Interviewer: The target is the Smr domain-containing protein from a Candidatus Rokubacteria bacterium.

Target sequence: MSGARIAGRSSGRPDVPVRSVGPELLLLGQTTDEARDRVEQYLDDAFLAGLASVRLVHGKGTGALRRAVRDLLACHPLVESFRDGEPSEGGTGATVAALKVG

Starting minibinder: GPSPYRPVLYVRPLPNGSVVLFMERVREGEEEPAEGVGVHVNVPLTEEQKRDPDAVFEAARRQNPELYEKLLELRRRYLQ

Predicted structure:
Amino acid sequence: MSGARIAGRSSGRPDVPVRSVGPELLLLGQTTDEARDRVEQYLDDAFLAGLASVRLVHGKGTGALRRAVRDLLACHPLVESFRDGEPSEGGTGATVAALKVG
Amino acid sequence: GPSPYRPVLYVRPLPNGSVVLFMERVREGEEEPAEGVGVHVNVPLTEEQKRDPDAVFEAARRQNPELYEKLLELRRRYLQ
């Protein structure tokens, strides 16, 4: 009676490392416009790769890049929620986004 | 004395009729949040409800209990 173990989209997928789509995206040194473009592409790729969450590393700096990433995530259709990283995740230098289950 | 952080709770309406509920901790004396979370709340909301974070919580409680439980956990983490 394990009907709840639905063979959803992930069941037939091989456990191949996703070299082209890793669980984090490094945005160091980028302008806010460059970061937006990269994050948009990355979120699509991460969703298609089946990642449940991703870590966007933008650095602390002045906070401008963090705000740009946060604003994008707030309007993004694939995002369920987003938060600052825990200390082991980069703290306020990183944002962790939970993605919709595909 | 009190925590060096002040809790901030606010709603950002989206064009599609849903909202993002922001729960942030703002360091004393600063305007930028030190840490926070944004949660997409995709339940039916009236325009009046979208301006009141407590109303958004209540709408979630009535219409999406699983989401509501997640919101309560985040509330304890960021706003207490």

Designer: All structures and binding effects here are computed, so they are plausible estimates rather than measurements.

Interviewer: What happens with E32R, in a binder loop?

Designer: Predicted affinity falls. The binder's Glu32 forms a salt bridge with the target's Arg67, whereas arginine finds no steady partner. Reversing the charge probably trades an attraction for a repulsion, and the starting design remains the running best.

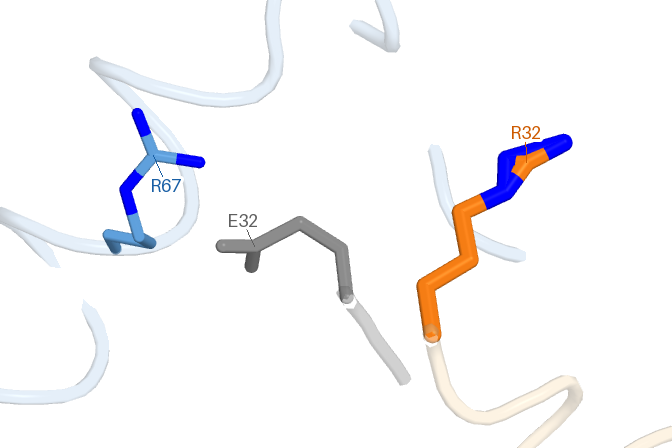
E32R beside target Arg67, with the old side chain in gray, the new one in orange and the target in blue. Here and below, any dashes link polar atoms that lie close in one sampled model; the text counts only contacts that most of the models share.

Interviewer: And V37L, on the binder's third strand?

Designer: This mutant is expected to be a weaker binder. Valine and leucine both rest against the target's Arg83, so the contacts don't explain the difference. Valine branches close to the backbone, which favors a strand conformation, and that may matter here.

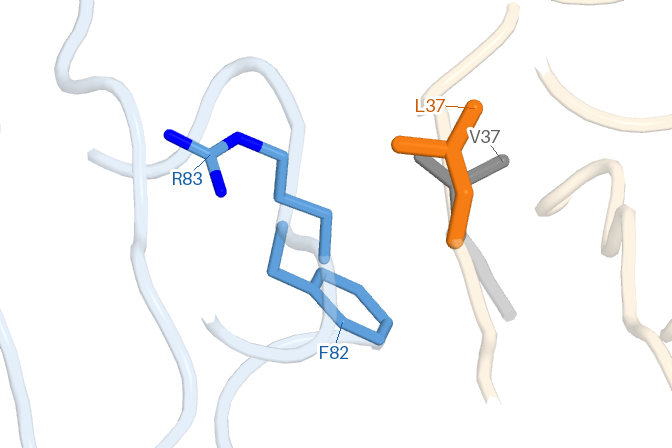
V37L with target Phe82 and Arg83.

Interviewer: How does L14W fare, on the first strand?

Designer: Predicted affinity falls sharply. The binder's Leu14 only grazes the target's Ala74 and Cys75, and with tryptophan there is no reliable placement of the binder. The large ring may not fit beside that target helix.

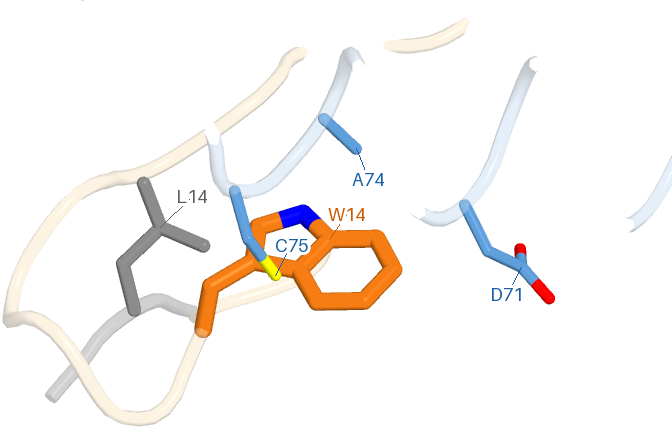
L14W laid onto the earlier pose, near target Asp71, Ala74 and Cys75.

Interviewer: What about Y10Q, on the same strand?

Designer: Predicted affinity is essentially unchanged. The binder's Tyr10 has only a glancing contact with the target's Arg70, and glutamine makes no lasting contact, so there seems little to lose. The running best keeps tyrosine.

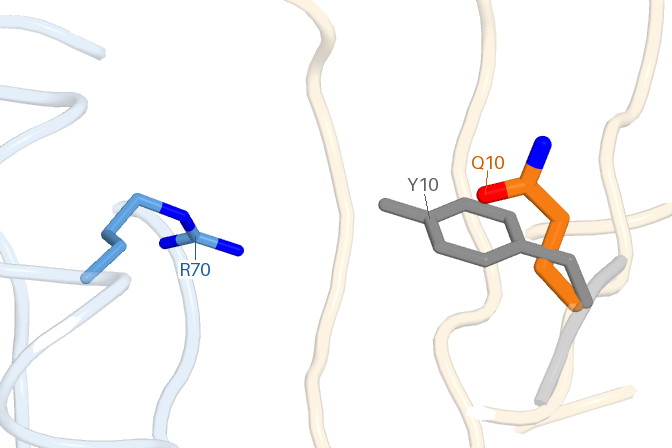
Y10Q with target Arg70.

Interviewer: Back in the loop, what does E32Y do?

Designer: It is expected to give a weaker binder. Tyrosine lies against the target's Gly63, Arg66 and Arg67, and the backbone of binder Gly36 gains a hydrogen bond to target Arg70. But the salt bridge to Arg67 goes, as does the packing of binder Val20 against target Phe82. Taken with E32R, this suggests that the negative charge is worth more than the added surface.

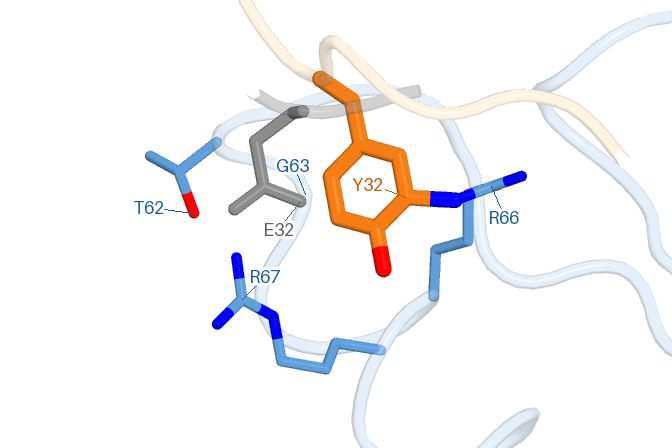
E32Y with target Thr62, Gly63, Arg66 and Arg67.

Interviewer: And a polar substitution on the third strand, V37Q?

Designer: Predicted affinity drops steeply. Valine's contact with the target's Arg83 gives way to a complex with no dependable arrangement. Glutamine, like leucine, is longer and unbranched next to the backbone, and its polarity may add to the cost.

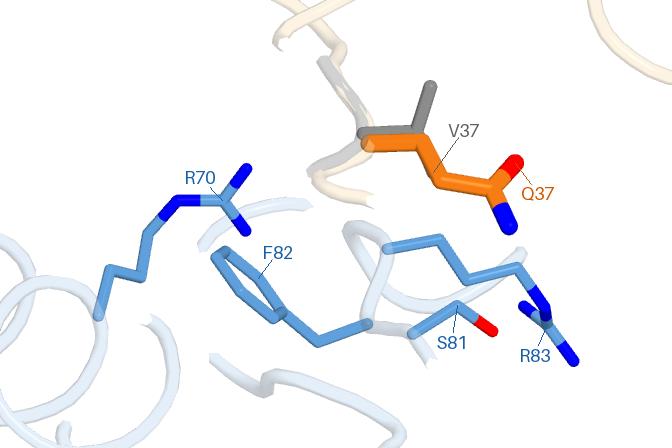
V37Q with target Arg70, Ser81, Phe82 and Arg83.

Interviewer: What comes of Y78V, in the binder's second helix?

Designer: A much weaker binder is expected. The binder's Tyr78 merely brushes the target's Arg83, and valine has no consistent contact. So small a loss hardly explains the result, though the ring might support the binder's own fold.

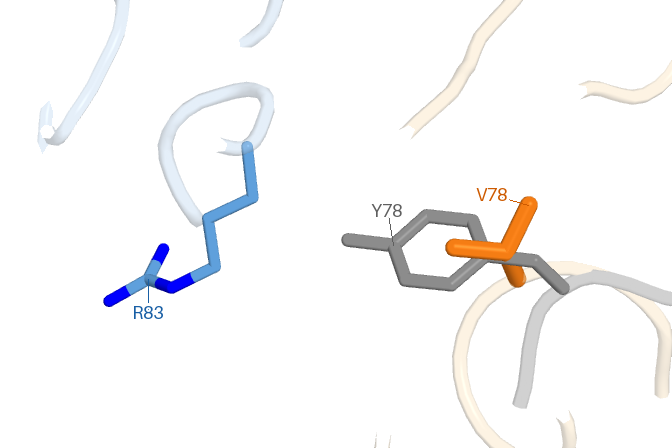
Y78V with target Arg83.

Interviewer: How about L14S, on the first strand?

Designer: Predicted affinity rises, and this mutant becomes the running best. Serine touches the target's Ala74 and Cys75 only lightly, as leucine does, but the neighboring binder Pro15 now settles against Cys75. A smaller side chain may let the end of the strand approach the helix, which would also fit the tryptophan result.

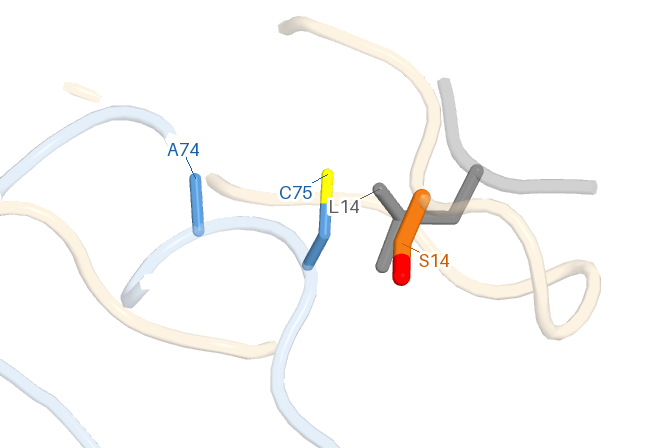
L14S with target Ala74 and Cys75.

Interviewer: With L14S carried forward, what does R12Q do on that strand?

Designer: It lowers predicted affinity a great deal. The binder's Arg12 makes a salt bridge with the target's Asp71, while glutamine just skims target Ala74. Being shorter and neutral, glutamine cannot replace that charge pair, which is the likely cost.

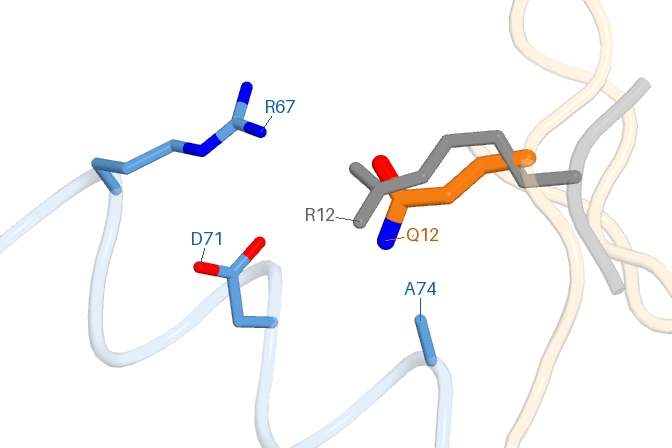
R12Q with target Arg67, Asp71 and Ala74.

Interviewer: And P33Y, in the loop before the third strand?

Designer: This one is expected to bind more weakly. Proline scarcely reaches the target's Arg66. Tyrosine hydrogen-bonds to the backbone of target Lys60 and Gly63 and leans on Gly63 and Arg66, while the backbone of binder Ala34 also bonds to Arg66. These gains don't account for the decline. Perhaps proline's rigidity holds the loop in a useful shape.

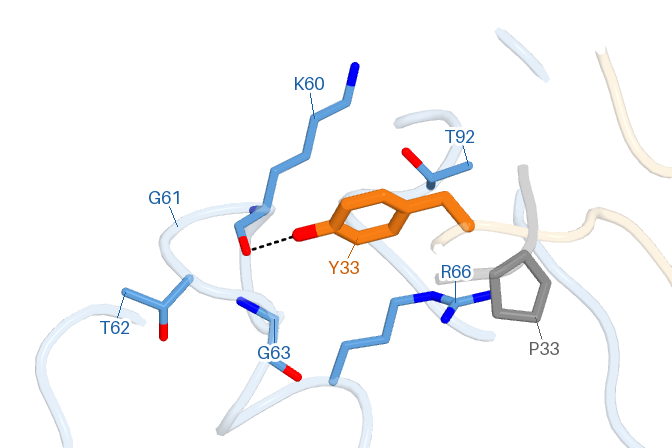
P33Y with target Lys60, Gly63, Arg66 and nearby residues.

Interviewer: What about an aromatic ring on the third strand, V37Y?

Designer: Predicted affinity falls a long way. Where valine sits against the target's Arg83, tyrosine leaves the binder's position uncertain. Leucine, glutamine and tyrosine differ in chemistry but are all larger than valine, so the site appears to prefer something compact.

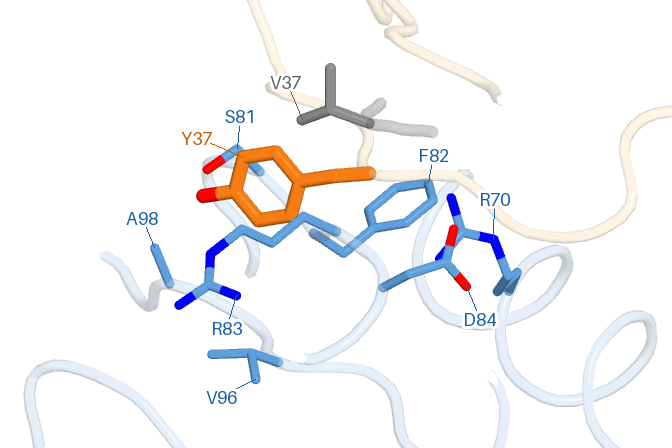
V37Y laid onto the earlier pose, with target residues including Ser81, Phe82, Arg83 and Asp84.

Interviewer: How does N16R turn out, in the loop after the first strand?

Designer: The mutant is expected to be a far weaker binder. The binder's Asn16 has no regular contact with the target. Arginine reaches target Pro77, but also brings its positive charge near target Lys100. Repulsion may outweigh the new packing, and asparagine may suit the turn better.

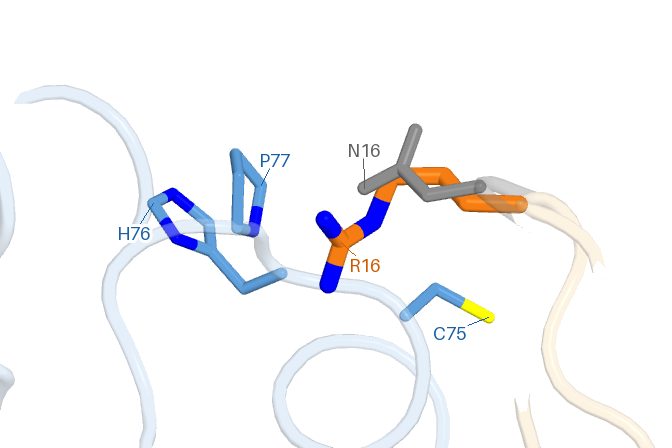
N16R with target Cys75, His76 and Pro77.

Interviewer: Returning to the first strand, what about S14P?

Designer: There is a large fall in predicted affinity. Serine's light contact with the target's Ala74 and Cys75 disappears. Proline is small, but it restricts the backbone and lacks an amide hydrogen, so it may distort the end of the strand.

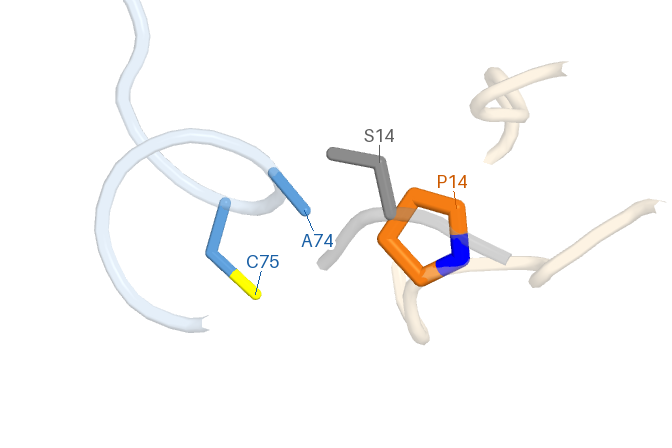
S14P with target Ala74 and Cys75.

Interviewer: And S14D, at the same position?

Designer: Predicted affinity falls, though less than with proline. Aspartate keeps a faint contact with the target's Ala74 but loses the one with Cys75. A charged group is probably harder to accommodate against this uncharged patch than a small hydroxyl. Serine stays.

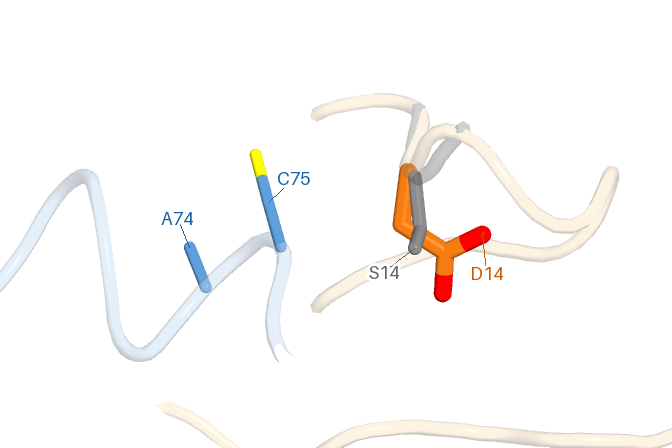
S14D with target Ala74 and Cys75.

Interviewer: What does N42I do, in the loop after the third strand?

Designer: It is expected to weaken binding greatly. The binder's Asn42 only just meets the target's Lys100, and the isoleucine mutant has no well-defined docking. That slim contact explains little, although a branched, hydrophobic residue may be a poor match for this loop.

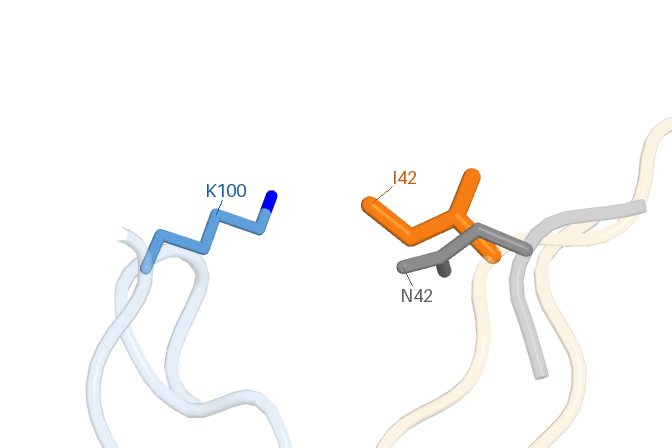
N42I laid onto the earlier pose, near target Lys100.

Interviewer: How about V39A, within the third strand?

Designer: Predicted affinity is far lower. In the running best, binder Val39 lightly touches the target's Glu80 and Ser81, and alanine does the same, so the contacts offer no explanation. Alanine favors strands less than valine does, and may loosen the segment that pairs with the target.

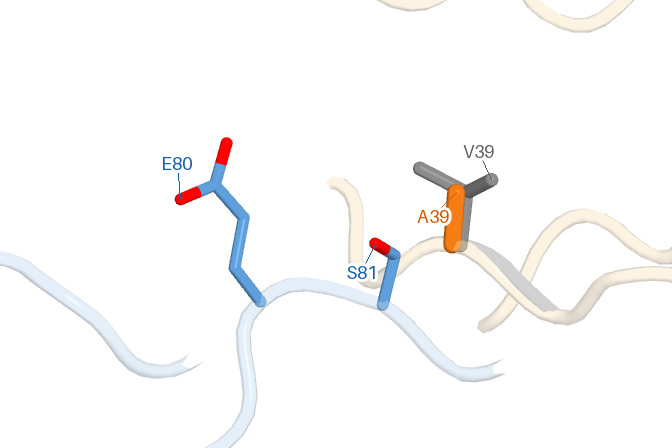
V39A with target Glu80 and Ser81.

Interviewer: And next door, G38K?

Designer: A much weaker binder is predicted. The binder's Gly38 hydrogen-bonds backbone to backbone with the target's Phe82, and with lysine no convincing complex emerges. Lysine could in principle make the same bond, so the likely trouble is its long, positive side chain crowding the target helix that carries Arg70.

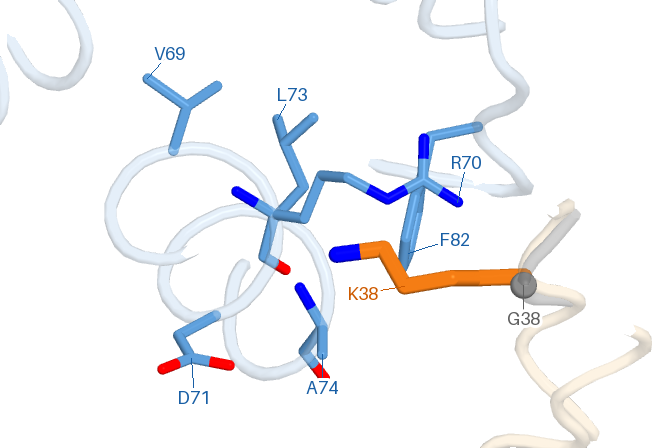
G38K laid onto the earlier pose, with target residues including Arg70, Leu73, Ala74 and Phe82.

Interviewer: What happens with E24D, on the second strand?

Designer: This mutant is expected to be a stronger binder, and it becomes the running best. The binder's Glu24 pairs with the target's Arg70 in the starting design, but has no stable contact once L14S is present. Aspartate restores that salt bridge, and the backbone of binder Pro33 gains a hydrogen bond to target Arg66. The shorter side chain may hold the same charge in a better position.

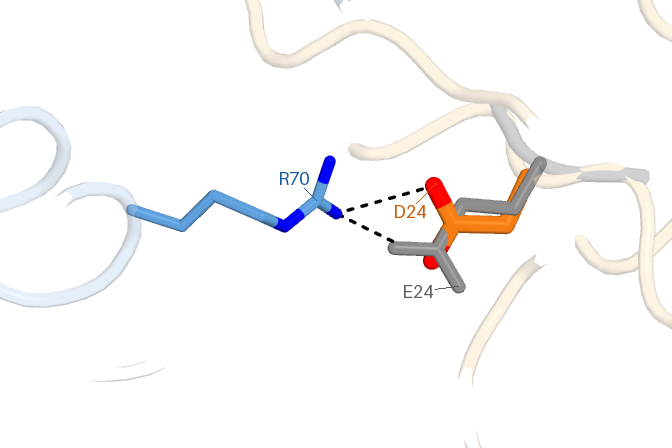
E24D with target Arg70.

Interviewer: Which design comes out best overall?

Designer: The one carrying L14S/E24D. Its predicted affinity is far above that of the start, and its interface is modelled with confidence.

Final sequence: GPSPYRPVLYVRPSPNGSVVLFMDRVREGEEEPAEGVGVHVNVPLTEEQKRDPDAVFEAARRQNPELYEKLLELRRRYLQ

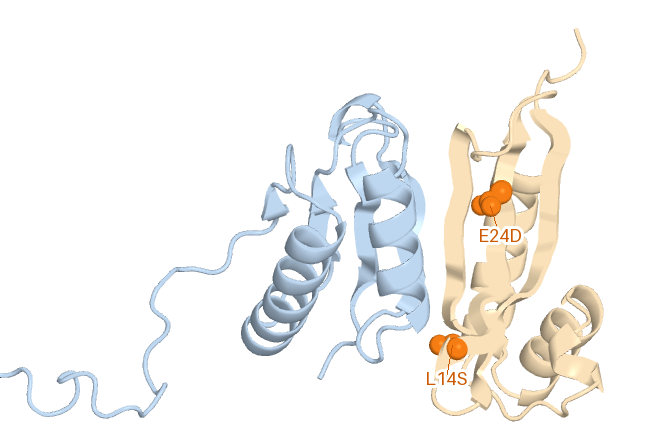
The final complex, with the target in pale blue, the binder in pale orange and the L14S/E24D side chains as orange spheres.

Interviewer: So what does this target want from a binder?

Designer: The predictions favor a strand that pairs with the target's own, with binder Gly36, Gly38 and His40 bonding to the backbone of target Asp84, Phe82 and Glu80, respectively. They prefer glycine to lysine at binder position 38, flanked by valines that lie against target Arg83 and Ser81. Binder His40 also bonds to the backbone of target Leu73 and Ala74, while the hydrophobic binder Val20 and Phe22 cover target Phe82.

Around that core, they favor complementary charges: binder Asp24 for target Arg70, binder Glu32 for target Arg66 and Arg67, and binder Arg77 for target Glu86. Binder Arg12 also seems worth keeping, although its bridge to target Asp71 is not among the final design's steady contacts. At binder position 14 they favor a small, neutral serine, which ends up bonding to the backbone of target Ala74 while binder Pro15 rests on target Cys75.

They disfavor larger residues at binder positions 37 and 38, alanine at 39, positive charge at 16 or 32, and bulk, proline or negative charge at 14. They also favor retaining binder Pro33, Asn42 and Tyr78, since a side chain that hardly meets the target can still matter, and extra contacts alone need not raise predicted affinity.